# Reading a minibinder interface, swap by swap

The target is a CoA-binding protein from Pseudomonadota: MDKQTEIIYSLPSDAELIALFTRVKSIAVIGLSPKADRPSHRVAKHMQEFGFDIIPVRPAVKEVLGVKAYTSLLEIPFEVDLVNVFRAPKFIAGVTEQCIDKKVSALWLQEGVIDIESANQACKENIFTVMDKCIYKEYVRLMK

The starting design is an 88-residue minibinder: NFEAQLAALLDREEILLKMMNVASDQLKAVEAADAAAEAKTGKKGSSKKSKKKKKKLRKKIDVLDYKMQEVMQARYKVMRARRKAQQQ

Structure prediction before any mutation:
Amino acid sequence: MDKQTEIIYSLPSDAELIALFTRVKSIAVIGLSPKADRPSHRVAKHMQEFGFDIIPVRPAVKEVLGVKAYTSLLEIPFEVDLVNVFRAPKFIAGVTEQCIDKKVSALWLQEGVIDIESANQACKENIFTVMDKCIYKEYVRLMK
Amino acid sequence: NFEAQLAALLDREEILLKMMNVASDQLKAVEAADAAAEAKTGKKGSSKKSKKKKKKLRKKIDVLDYKMQEVMQARYKVMRARRKAQQQ
Repeated sequence: MDKQTEIIYSLPSDAELIALFTRVKSIAVIGLSPKADRPSHRVAKHMQEFGFDIIPVRPAVKEVLGVKAYTSLLEIPFEVDLVNVFRAPKFIAGVTEQCIDKKVSALWLQEGVIDIESANQACKENIFTVMDKCIYKEYVRLMK
Repeated sequence: NFEAQLAALLDREEILLKMMNVASDQLKAVEAADAAAEAKTGKKGSSKKSKKKKKKLRKKIDVLDYKMQEVMQARYKVMRARRKAQQQ
């Protein structure tokens, strides 16, 4: 007699990713650098050029890419469709808990950002989760 | 004591924010000086000393941002623990 299967993270299918990109309008970018030569800045700029509403999240920064920056995810006074994270793996547990508290529907951990426990937790809370992928590269691959 | 922990962490966040703002202003000043020099001479690129200073300030800002994330995460942890204790 099998026990109930625990929910664990697996990479979403291409069809699921296409559906995600079709429904998402706003992206909160955690760790978005104001310096144009940084990967987080270049990726966010590309996603903005594709038509997404970028909401920068980084302490001690007033504005990035022409939009107001917030100190933390929870300080954003409106709903966001997706949270894209450019932070070291040790900080992902805290970001994931904030996504749960804010009831965010999608969490995207950038290329090189890996925290399996947090990805499992997000999936258990019904947050659409992508880990260790560049959102820009995946958008270009699937939508262009 | 949750309140004492939260107050200490908020004080640390304030100090780190001030340090980050100072380093950011210093970096902007160096960048502005480089831009003014380029406009005046028509020569592209920064001096060796200016490049070293910008690299040092960028590194300092990155280190401070990392420390800020550590303190913010610690404060959020304490806040969640207080919330759970209040629910019991």

The site combines target loops (including K35, R38, P59, A60 and R87) with helical residues such as L74, K90, F91, E97 and D101. The binder meets it mainly through helix 2, with some contacts from helix 1. All structures and outcomes here are computed, and none has been confirmed by experiment.

Each mutant is compared with the parent, the best design so far. Swaps always refer to the binder.

## Helix 2 and the target's helices

What do Q73D and Y76W do on helix 2?

Result: Predicted affinity falls sharply. D73 still touches target F91. W76 keeps the tyrosine's packing on target L74 and Q98, but loses E97 and the hydrogen bond to D101. The missing hydroxyl may matter, though neither swap is tested alone.

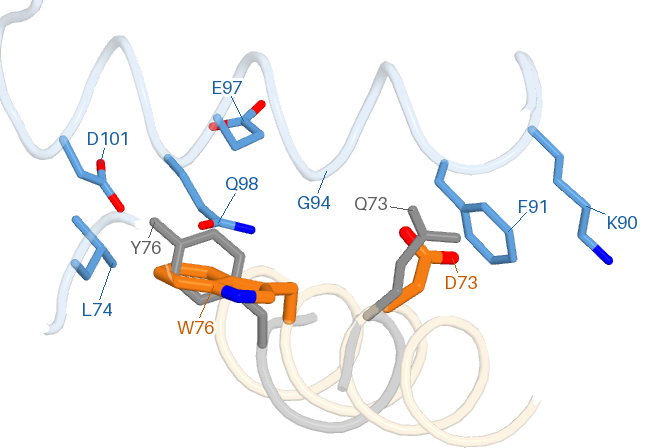
Y76W and Q73D near target L74, F91, Q98 and D101, with old side chains gray, new ones orange and target residues blue. Dashes in these pictures mark polar contacts in a single prediction; the text counts only contacts that most of the models share.

How about E70I with R80H?

Result: The pair is expected to hurt. I70 stays against target F91 but cannot form the salt bridge to K90. Shorter, mostly neutral H80 trades salt bridges with target E97 and D101 for a hydrogen bond to E97. New contacts elsewhere apparently do not compensate.

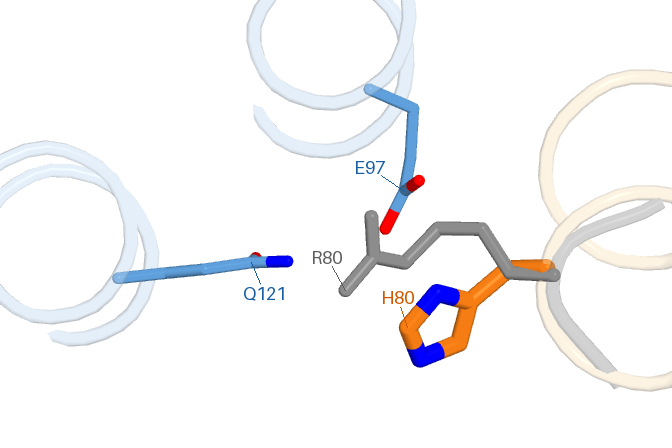
R80H near target E97 and Q121, with the old binder laid onto the new pose.

What if the swaps are Y66L and E70T?

Result: The calculation strongly disfavors them. Both original residues touch target K90 and F91. Now L66 reaches only F91, which T70 just grazes, so leaving K90 uncovered is a plausible cost.

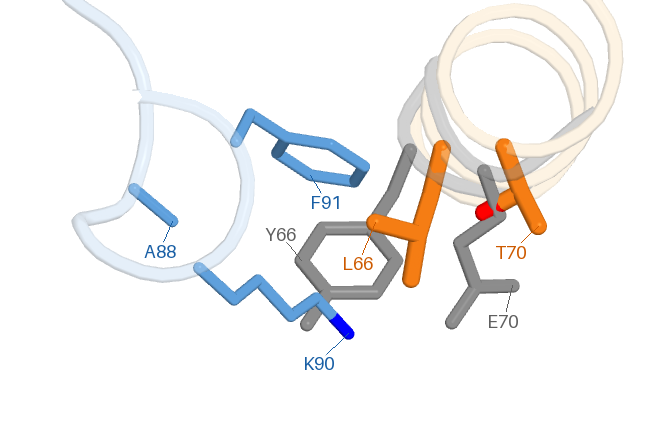
Y66L and E70T beside target K90 and F91.

## Helix 2 from the loops to D101

What follows from D65N and Y76D?

Result: They are predicted to destabilize the complex greatly. The mutant cannot be placed reliably, so its contacts are unknown. Binder D65 loses the charge that pairs with target R87, and an acid replaces the ring beside acidic target E97 and D101.

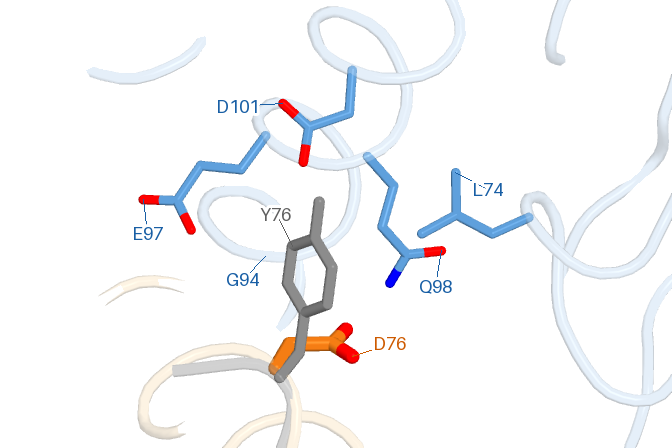
Y76D laid onto the parent's pose, near target L74, E97 and D101.

And positive charges, through M72R and Y76K?

Result: Predicted affinity drops steeply, and the binding mode is uncertain. The parent's M72 rests on target P59, T71 and S72, and its Y76 on L74. Charged side chains may suit this packing poorly, despite the nearby acids.

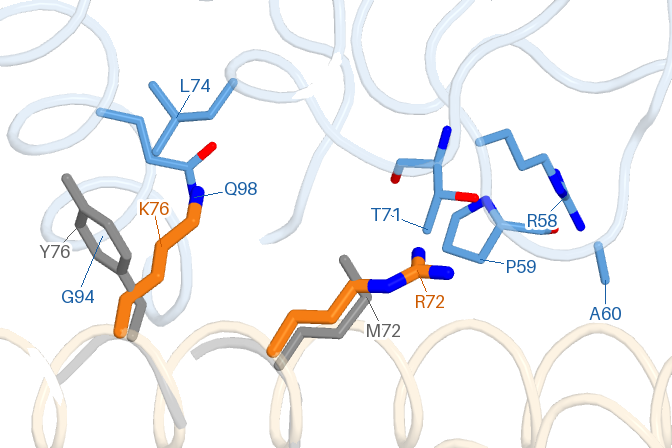
M72R and Y76K laid onto the parent's pose, near target P59, T71 and L74.

How does Y76D fare alongside Q69N?

Result: This mutant is heavily disfavored by the calculation and has no dependable pose. Shortening Q69 could loosen its packing on target R87 and F91, while D76 again removes the ring and risks repelling target D101.

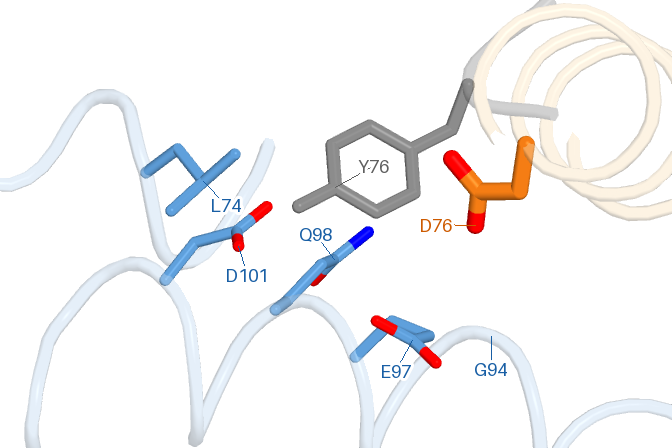
Y76D near target L74, E97 and D101.

## The basic patch around target R87

What happens with D65E and E70A?

Result: These swaps are expected to hurt badly, and no clear pose emerges. Alanine cannot pair with target K90. Glutamate preserves the charge facing target R87, so length may matter at 65, unless E70A accounts for the loss.

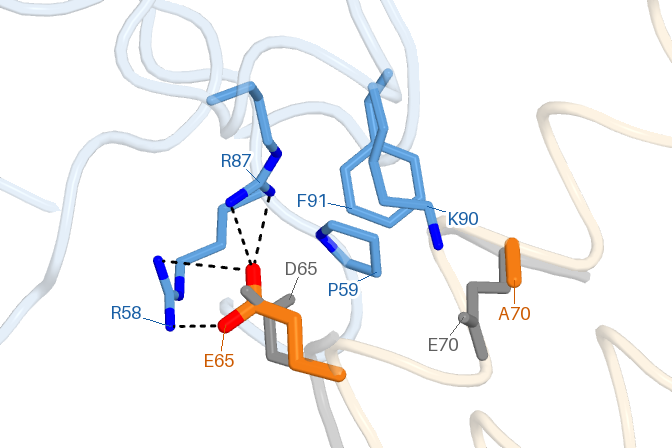
D65E and E70A near target R87, K90 and F91.

What about E31Y on helix 1, together with D65Q?

Result: A large fall in affinity is predicted, with no trustworthy placement. Both swaps remove acids, which in the parent pair with target K35 and R87, respectively. Weaker attraction to these basic loops is a possible cause.

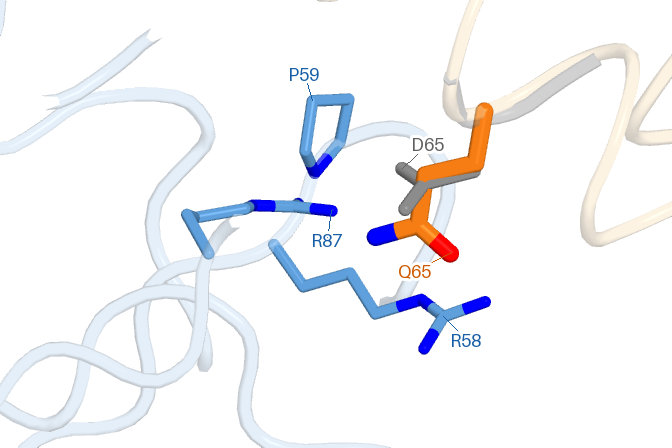
D65Q laid onto the parent's pose, near target R58, P59 and R87.

Suppose the charges are reversed, with D65R and E70R?

Result: The calculation weighs heavily against this mutant and leaves its pose unresolved. Arginines would face target R87 and K90, probably turning attraction into repulsion.

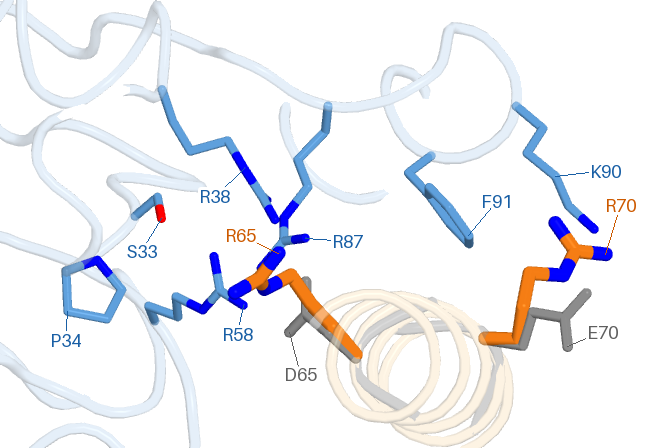
D65R and E70R laid onto the parent's pose, near target R58, R87 and K90.

## The ends and middle of the contact strip

What do R58Q and R80K bring to helix 2?

Result: The swaps are predicted to stabilize the complex, and this mutant becomes the parent. Binder Q58 still packs on target K35. It gives up the salt bridge to D37 but removes a positive charge near R38, which may be a net gain. K80 preserves the salt bridges to target E97 and D101. Elsewhere, binder Q73 gains a hydrogen bond to the target F91 backbone and packing on G94, while binder R83 loses its bridge to D101.

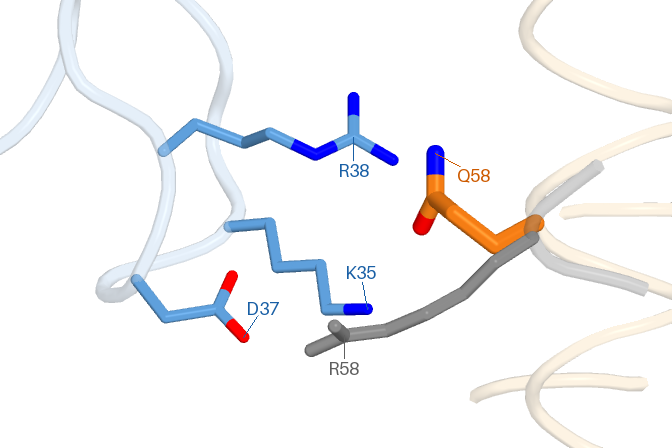
R58Q beside target K35, D37 and R38.

How does the new parent respond to Q69E and M72S?

Result: Predicted affinity falls a long way. E69 gains a salt bridge to target R87 and still touches F91, but little S72 loses all the methionine's steady contacts, including target P59 and T71. That lost packing may outweigh the new charge pair.

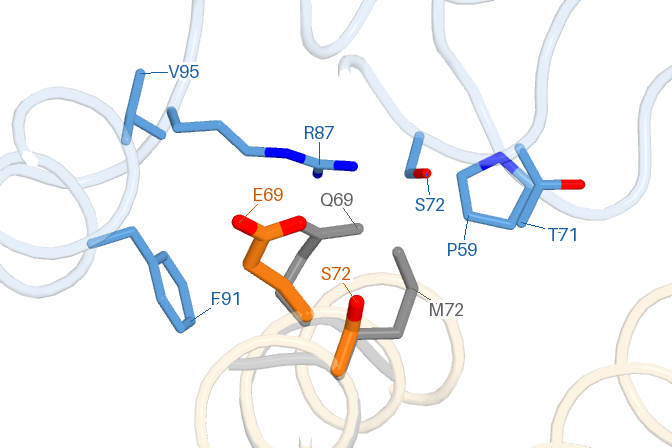
Q69E and M72S near target P59, T71, R87 and F91.

What comes of S24Y on helix 1 and Q69V on helix 2?

Result: Predicted affinity rises, and both swaps join the parent. Binder S24 has no lasting target contact, whereas Y24 lies against target P34, A60 and V61. V69 lets go of target R87 but sets a nonpolar side chain against F91. Added hydrophobic burial could explain the gain, though the shares cannot be separated.

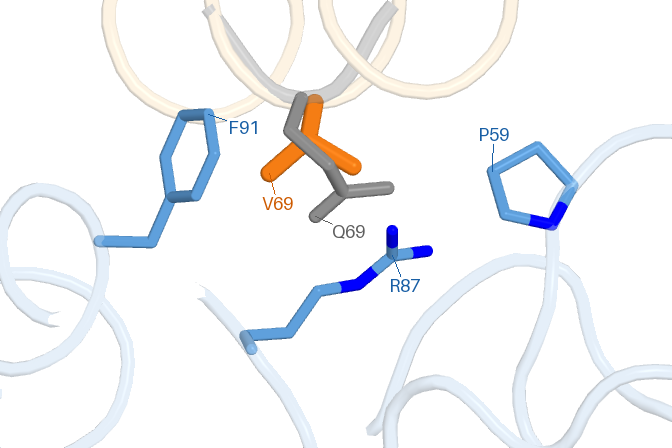
Q69V near target P59, R87 and F91.

## Target F91 and the surrounding surface

What if Y66V is paired with E70W?

Result: Predicted affinity is about unchanged, so the parent stays. V66 touches only target F91, while W70 replaces the salt bridge with packing on K90 and remains against F91. Unlike Y66L with E70T, this pair keeps K90 covered, perhaps because one ring stands in for another.

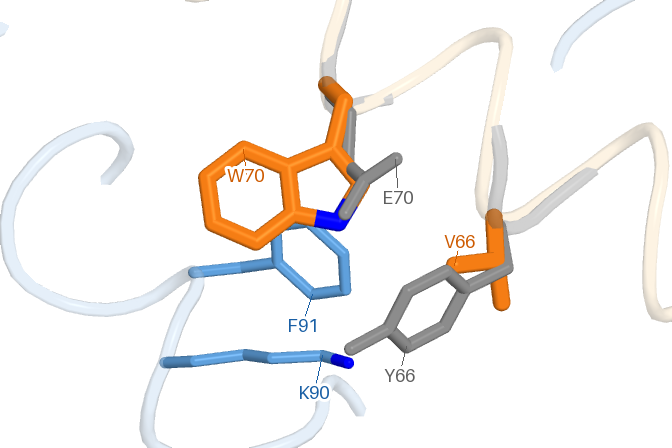
Y66V and E70W beside target K90 and F91.

What is the effect of trimming side chains with L17V and Q58N?

Result: The calculation shows no clear preference, and the parent is kept. V17 on helix 1 now only brushes target A60, and N58 still meets target K35. Side-chain length seems to matter little here.

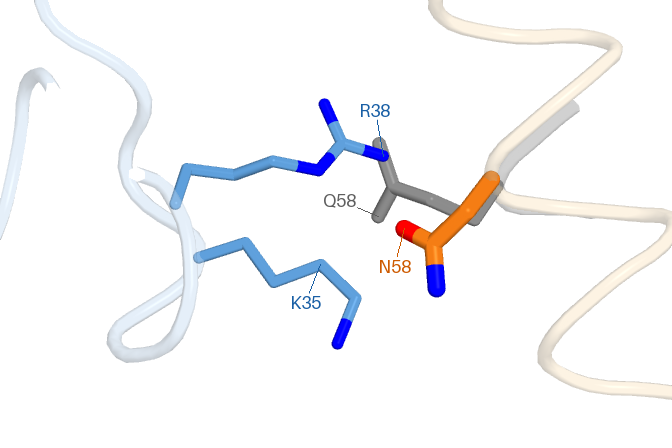
Q58N near target K35 and R38.

How do the tryptophans of D62W and Y66W fare?

Result: They are predicted to destabilize the complex severely, leaving no credible pose. W62 removes the acid that pairs with target R38, and W66 may crowd target K90 and F91. Either could be responsible.

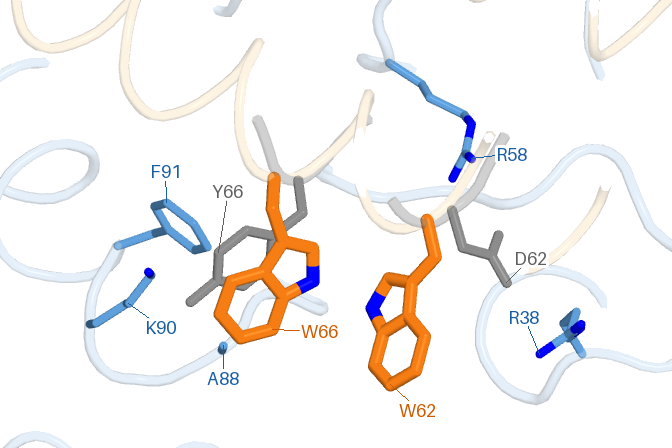
D62W and Y66W near target R38, K90 and F91.

What about D65F with Y76D?

Result: The pair is expected to hurt greatly, and its contacts cannot be modelled with confidence. This parent's D65 bridges target R58 and R87, which phenylalanine cannot do. D76 again puts an acid in place of the ring near target E97 and D101.

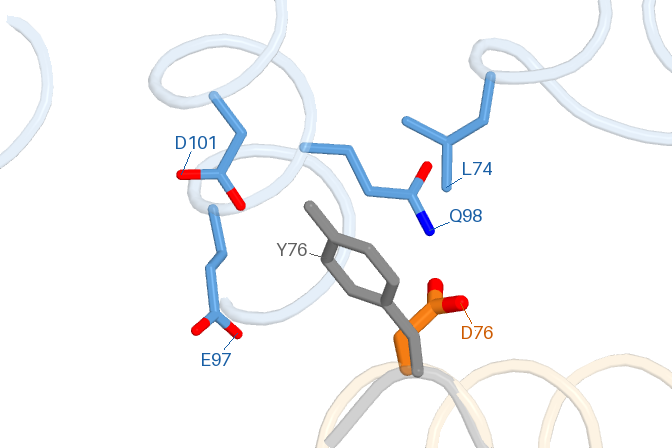
Y76D laid onto the parent's pose, near target L74, E97 and D101.

## The whole interface

The best design carries S24Y, R58Q, Q69V and R80K. Its interface is confidently modelled, and the calculation strongly favors it over the start.

Its sequence is: NFEAQLAALLDREEILLKMMNVAYDQLKAVEAADAAAEAKTGKKGSSKKSKKKKKKLQKKIDVLDYKMVEVMQARYKVMKARRKAQQQ

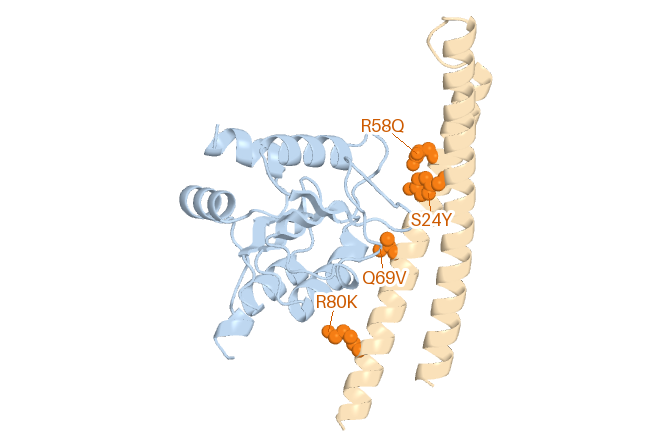
The final complex, with the target pale blue, the binder pale orange and the changed side chains as orange spheres.

Because swaps always come in pairs, each position's role is inferred. The predictions favor keeping binder D65 against target R58 and R87, Y76 across L74, E97, Q98 and D101, and M72 on P59 and T71. Every mutant altering one of these is predicted to fare far worse.

Around that core, they favor an acid at binder 62 for target R38, lysine at 80 for E97 and D101, and a neutral amide at 58. Tyrosine at 24 suits the target's P34, A60 and V61, and valine at 69 suits F91. Binder positions 66 and 70 should together cover target K90 and F91, as tyrosine and glutamate or as valine and tryptophan.

The predictions argue against positive charge facing the target's basic patch, charged residues at binder 76, and shrinking 72 to a side chain that no longer reaches the target.